The target is an AraC effector-binding domain-containing protein from Paenibacillus, possibly a single domain of it.

Target sequence: MVKLRDLPELQVIGWTNVNASGEPYPNLWEFVFGELDIDAKFDSIPSKVQDSGCYLGLFQNRTSVPRLWEQAAWDHEFFLAVEVKQLDFIPEGLVQKTFPASAYAIFTANGVPHSAFQNTWNHIHNEWLPHSEYMFNPDGVFFIQYTENSGPDDERFEAHLCVPIKKK

Starting minibinder sequence: EERRRRRRIILIILINFRIAALQFMLAALESSDDSDDDDEEERKEIEEILEKMSELFDKLFEAMKKGNEEEVKKILREMDEFLASR

The predicted pose of the binder on its target:
Amino acid sequence: MVKLRDLPELQVIGWTNVNASGEPYPNLWEFVFGELDIDAKFDSIPSKVQDSGCYLGLFQNRTSVPRLWEQAAWDHEFFLAVEVKQLDFIPEGLVQKTFPASAYAIFTANGVPHSAFQNTWNHIHNEWLPHSEYMFNPDGVFFIQYTENSGPDDERFEAHLCVPIKKK
Amino acid sequence: EERRRRRRIILIILINFRIAALQFMLAALESSDDSDDDDEEERKEIEEILEKMSELFDKLFEAMKKGNEEEVKKILREMDEFLASR
């Protein structure tokens, strides 16, 4: 089940798992919820497009992901963010990014998280995109939109995989 | 609690980043026409890590559903220890 949408320029404020010096992030989740306190920082941003509890996981135009044993390269892959209408305030430890307008193919992942994401991505990569009139648009950004239904609630887990596309 | 729910969503995002990275590496290796034995060994290594991380993600999701915060912490530690051993 795919929806096609033209999205305008995407403005986000978030945290990237990127280490400019190449040093590893020792304990990602303990840092994120402890020292960074990211959920409180997201809540402090008044210009969010979506209500609290809606997040984006953006993959910064990567078709090959670094090996886990190469920590510096590993840190360049992710941007955990919220979409904003304007860039009024950027909490300490977060950064802003913008991504160009693009057409998107949007797929809904349903069920339990690991298999929902895996099945949906496999469908996009192996079936839908190759047989479509579209190709991956490298000028856009692949991202997953997490919503109020992206928690561990039994019957309603869902998230949206947003693939930037252009005509072949 | 609303804060606890938001942190759980963020946790799902972070774990999915790690799993997605492994899936992208596999896709990159499969799209290569290279039949090098080093590529085969690398693919098996990535598949082994992905299998273990997916298993732990399932357990984590169930622990979050039950509100078992101690089990959540235990599983996250297990994930970190497993990745550090590779």

All structures here, and all gains, losses and neutral effects, are computational estimates rather than measurements.

## Variant 1: F24W+F57Y

Binder F24, in helix 1, rests against target F59, W121 and F142; binder F57, in helix 2, meets target P113 and H114. The pair of substitutions is predicted to destabilize the complex, so the starting design remains the parent sequence.

W24 trades target F59 for H76, while Y57 keeps the same partners. The larger indole may fit the aromatic site poorly, but neither substitution is tested alone.

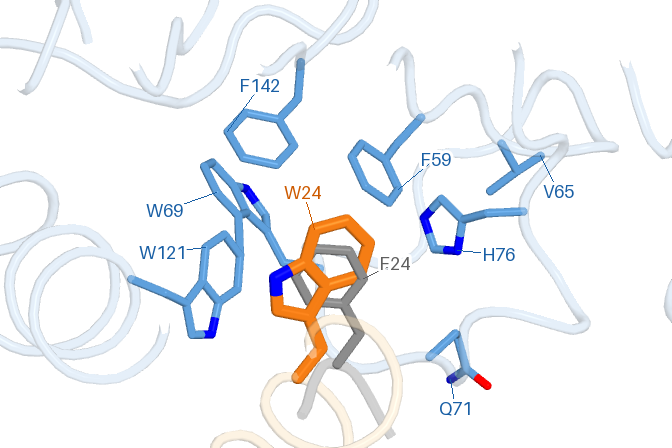
F24W among target F59, H76, W121 and F142, with the old side chain gray, the new one orange and target residues blue. Dashes in these pictures mark polar contacts in a single prediction; a bond that most other predictions lack is treated as absent in the text.

## Variant 2: D58V

Binder D58, in helix 2, lies against target H114 and hydrogen bonds to it. Valine leaves predicted stability about the same and is not kept.

V58 still touches H114 without the hydrogen bond, suggesting that this bond contributes little net stability.

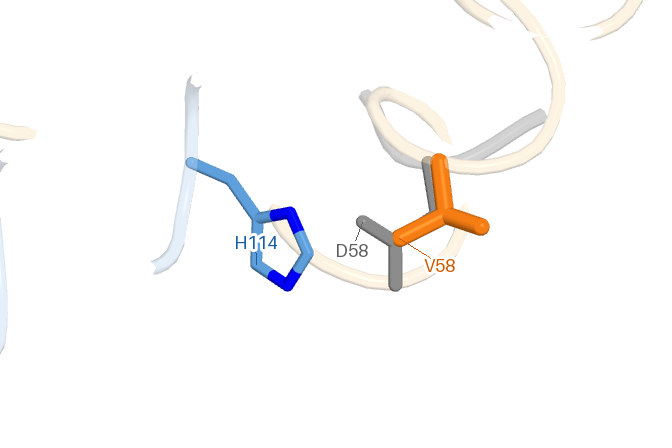
D58V beside target H114.

## Variant 3: I10E+R18Y

In binder helix 1, I10 contacts target F33, I38, D39 and Y55, while R18 grazes target L28. Together the substitutions are predicted to destabilize the complex, and both are dropped.

The binder shifts, E10 retains only target F33, and Y18 brushes target Q118. A carboxylate among nonpolar side chains and near target D39 is a plausible cause, though R18Y may contribute.

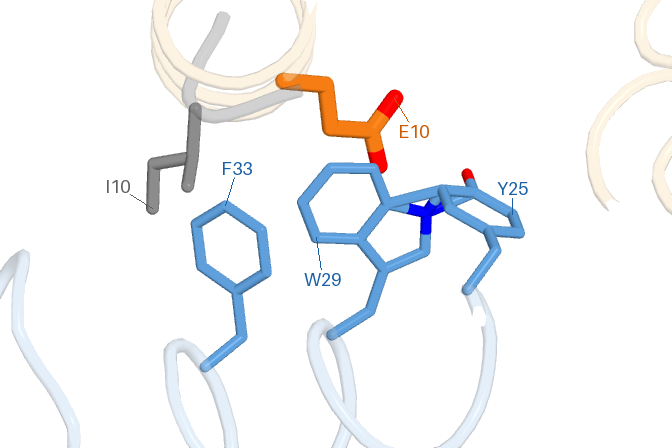
I10E near target Y25, W29 and F33, with the old binder laid onto the new pose.

## Variant 4: L14D+N16T

Binder L14 touches target V32. Nearby in helix 1, N16 contacts target F117 and hydrogen bonds to target Y146. This variant is predicted to destabilize the complex greatly and is discarded.

The pose moves and D14 meets target L28, while T16 preserves the asparagine's interactions. The cost of burying a charge makes L14D the likelier culprit, although the effects are not separated.

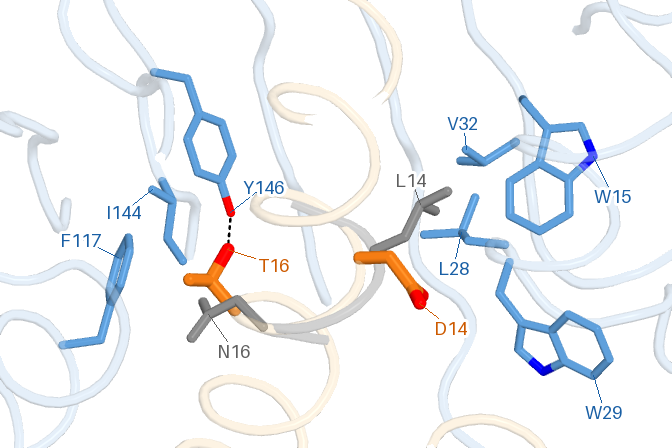
L14D+N16T with target L28, V32, F117 and Y146.

## Variant 5: R8D+F61Y

Binder R8, in helix 1, leans on target P152; binder F61, in helix 2, covers target V112, P113 and P152. The combination is predicted to stabilize the complex and becomes the parent sequence.

Both new residues keep those partners. Elsewhere, binder R6 gains a salt bridge to target D39 and binder R3 loses one to target D37. D8 may ease repulsion within the binder's arginine-rich first turns, but the contacts do not clearly explain the gain or assign it to either substitution.

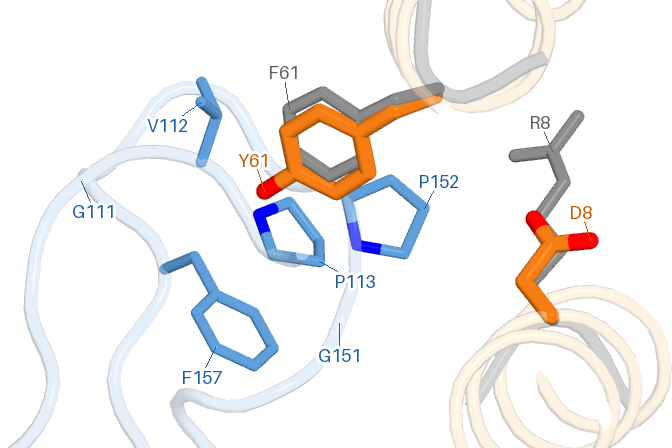
R8D+F61Y around target V112, P113 and P152.

## Variant 6: L14A

In the new parent sequence, binder L14 sits against target L28 and F31. Shortening it to alanine is predicted to be neutral, and leucine stays.

A14 still reaches F31 but not L28. The full bulk of leucine appears unnecessary here.

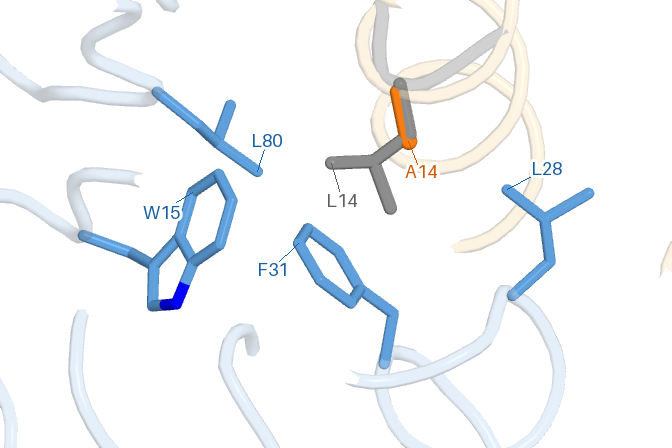
L14A near target L28 and F31.

## Variant 7: M25E+D80K

Binder M25, in helix 1, has no consistent target partner. Binder D80, in helix 3, touches target N27 and L28 and hydrogen bonds to the backbone of target L28 and W29. Computed stability hardly changes, so the parent sequence stands.

E25 reaches target P66 and R67 and bonds to the backbone of target L68. K80 contacts target W29 but forfeits the backbone bonds. A gain at one site may offset a loss at the other.

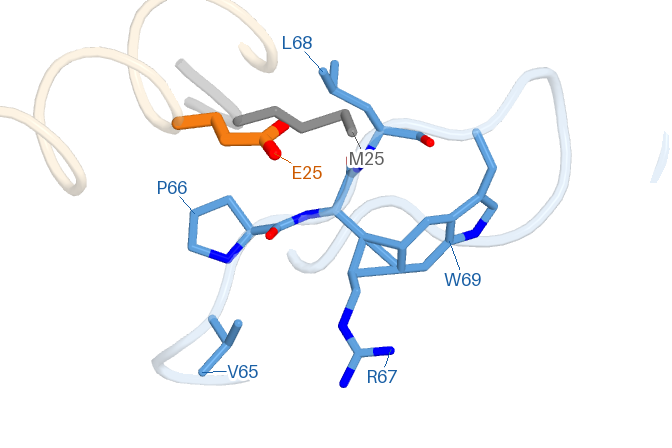
M25E alongside target P66, R67 and L68.

## Variant 8: I9Y

Binder I9, in helix 1, fits against target Y55, Y146, S150 and G151. Tyrosine is predicted to destabilize the complex and is rejected.

Y9 adds hydrogen bonds to the backbone of target G53 and T147, but the binder moves. Its R5 loses a backbone bond to target E148, and its I12 leaves target F117 and F157. The ring is probably too large to fit without disturbing its neighbours.

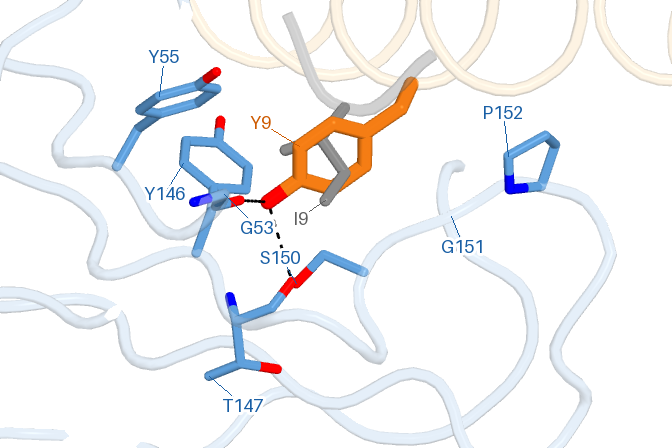
I9Y among target G53, Y55, Y146, T147 and S150.

## Variant 9: D58A

Binder D58 makes only glancing contact with target H114 in the current parent sequence. Alanine is predicted to stabilize the complex, and D58A is carried forward with R8D+F61Y.

A58 settles against H114, and binder I19 and Q23 gain contact with target Q118. A small, helix-favoring residue may let helix 2 seat better. Removing the charge seems insufficient by itself, since branched valine is neutral, albeit in an earlier parent sequence.

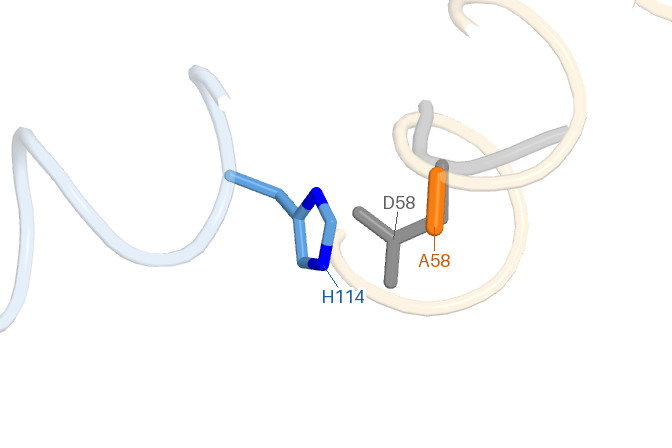
D58A next to target H114.

## Variant 10: S54F

Binder S54, in helix 2, hydrogen bonds to target Q118. The substitution is predicted to destabilize the complex, so serine is retained.

F54 touches Q118 but cannot form that bond, and contacts rearrange along binder helix 1. The lost bond, the added bulk or both may be responsible.

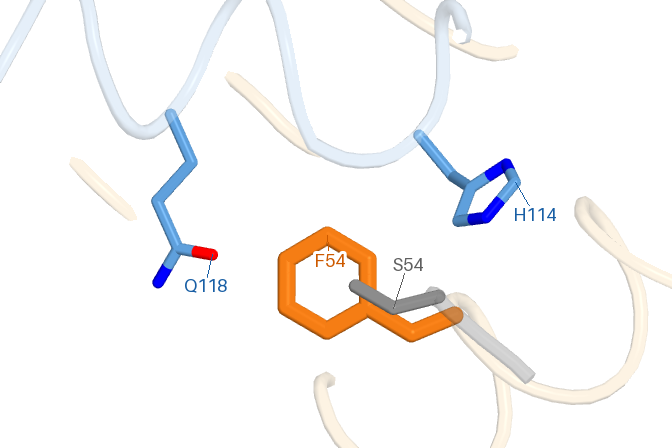
S54F with target H114 and Q118.

## Variant 11: N16H

Binder N16 now only skims target F59, F117 and Y146. Histidine has no appreciable predicted effect and is not adopted.

H16 lies against target F117, Y146 and F157, with hydrogen bonds to Y146 and the backbone of target P113. The cost of burying a polar ring may cancel the benefit of these interactions.

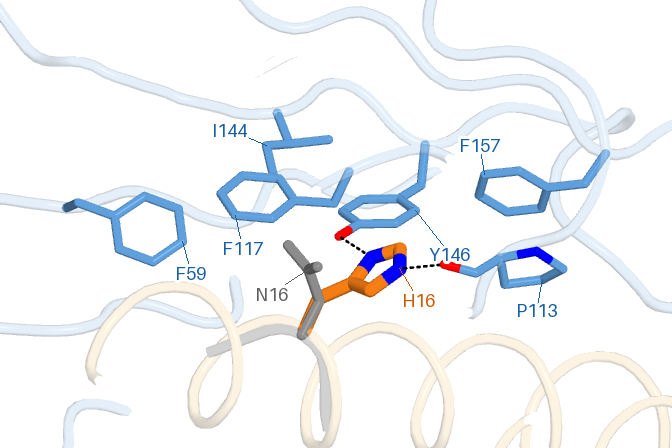
N16H among target P113, F117, Y146 and F157.

## Variant 12: N16H+K73Q

The same substitution at the loosely engaged binder N16 is paired with one in helix 3, where K73 lies along target W29 and F33. The prediction is neutral, leaving the parent sequence unchanged.

H16 forms the same hydrogen bonds as before, while Q73 has no lasting target contact. Since N16H alone is also neutral, the lysine's contacts appear dispensable.

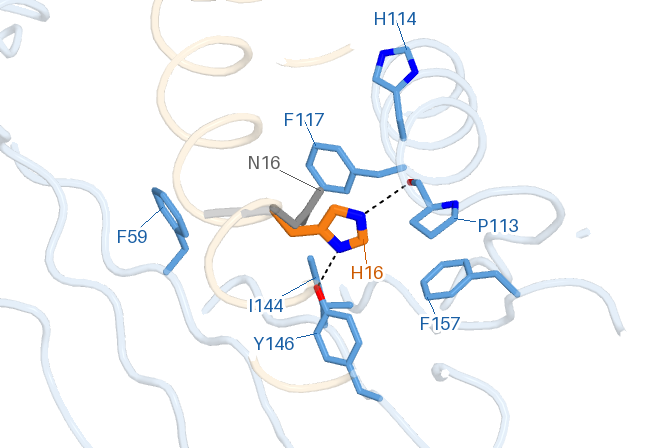
N16H near target P113, H114, F117, Y146 and F157.

## Variant 13: R6N

Binder R6, early in helix 1, forms salt bridges with target D39 and D43. With asparagine the complex is predicted to be about as stable, and arginine stays.

N6 hydrogen bonds to target D39 and S52. These neutral polar interactions may compensate for the lost charge pairs.

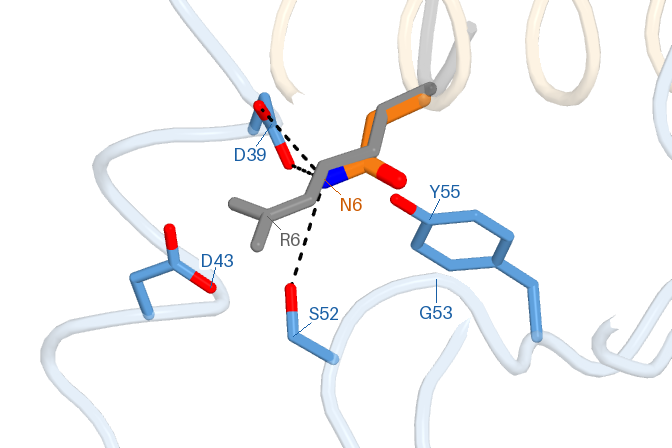
R6N with target D39, D43 and S52.

## Variant 14: I9V

Binder I9 currently contacts target Y55, S150 and G151. Valine makes little difference to predicted stability and is not carried forward.

V9 keeps only Y55. Taken with I9Y, this suggests that the site tolerates a smaller aliphatic residue more readily than a large aromatic one.

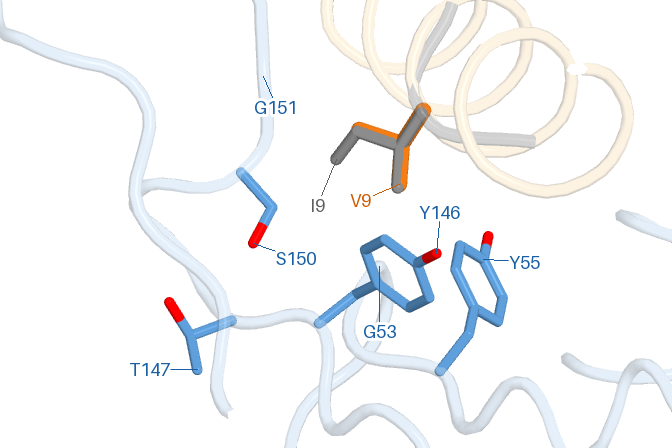
I9V near target Y55, S150 and G151.

## Variant 15: R77M

Binder R77, in helix 3, rests on target W29. Methionine is predicted to neither stabilize nor destabilize the complex noticeably, so the parent sequence holds.

M77 makes no persistent contact with the target, implying that this interaction with W29 matters little.

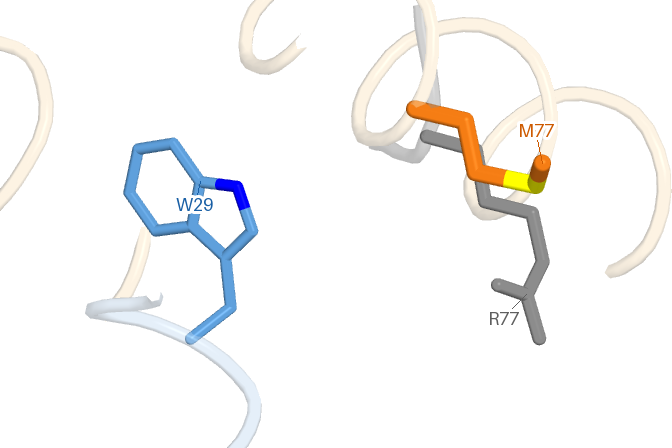
R77M and target W29.

## Variant 16: S31Q+S54F

Binder S31, late in helix 1, lacks a regular target contact, while binder S54 bonds to target Q118. This pair is predicted to destabilize the complex and is set aside.

In a shifted pose, Q31 just reaches target F136, and F54 meets target F117 and Q118 without the hydrogen bond. S54F is unfavorable alone, so it probably accounts for the loss here too.

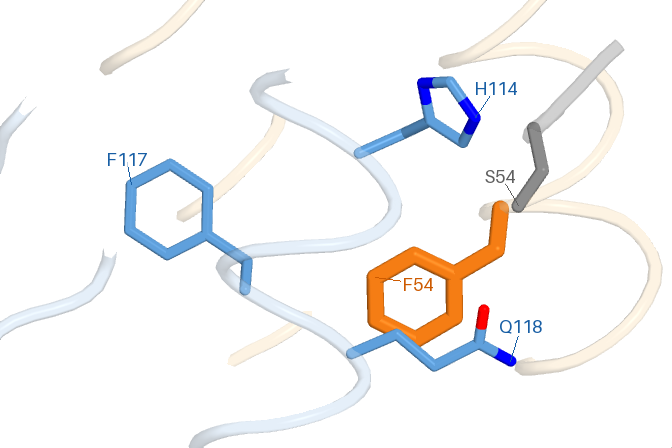
S54F beside target H114, F117 and Q118.

## Variant 17: F17K+Q23N

In binder helix 1, F17 nestles among target Y25, G57, F59, F78, F79 and L80, and Q23 touches target Q118 and W121. Predicted stability is essentially unchanged, and neither substitution is kept.

K17 retains target F59 and F78. N23 stays against W121 and hydrogen bonds to Q118, while binder E30 gains a bond to target H125. Lysine's methylene chain and the new bonds may compensate for the ring, but the contacts do not fully explain this tolerance.

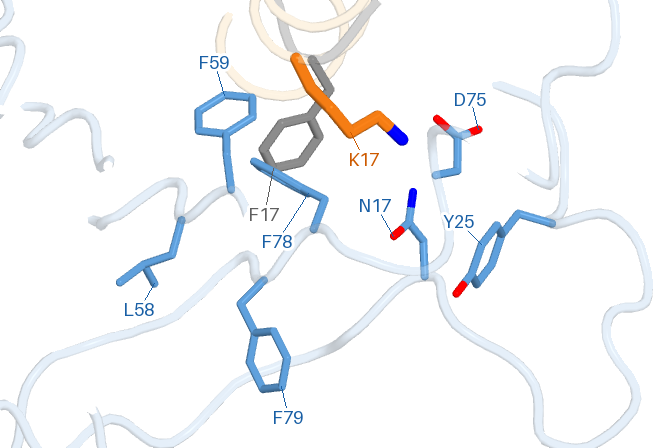
F17K among target Y25, F59, F78 and F79.

## Final design

The best design carries R8D+D58A+F61Y, which together are predicted to stabilize the complex greatly relative to the start.

Final sequence: EERRRRRDIILIILINFRIAALQFMLAALESSDDSDDDDEEERKEIEEILEKMSELFAKLYEAMKKGNEEEVKKILREMDEFLASR

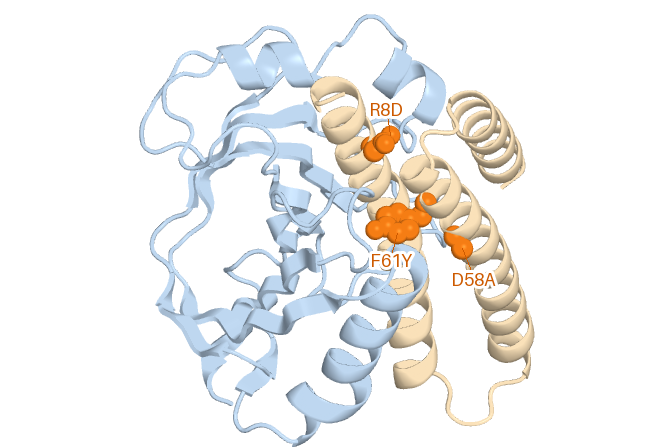
The whole final complex, with the target pale blue, the binder pale orange and the side chains changed by R8D+D58A+F61Y as orange spheres.

## What the predictions favor

The modelled interface centres on a nonpolar face of binder helix 1. Binder I9, I10 and I13 gather around target Y55, binder L11 and L14 meet target L28, and binder F17 and F24 occupy an aromatic surface that includes target F59, F78 and W121. The predictions favor modest aliphatic side chains here: isoleucine or valine at binder position 9, isoleucine at 10, and leucine or alanine at 14. Phenylalanine suits 17 and 24, although F17K is tolerated alongside Q23N.

On binder helix 2, they favor small residues facing target H114 and Q118, namely alanine at 58 and a hydrogen-bonding serine at 54. Binder F57 and Y61 supply aromatic cover for target P113, with Y61 favored as a pair with D8. Binder positions 6 and 16 accept other polar residues, and 73 and 77 can lose their contacts at little predicted cost.

The clearest substitutions to avoid are large rings at binder positions 9 and 54. Acidic residues at 10 and 14, and F24W+F57Y, also look unfavorable, though that evidence comes only from paired substitutions. Overall, the predictions favor side chains that fit the available space over those that simply add contacts.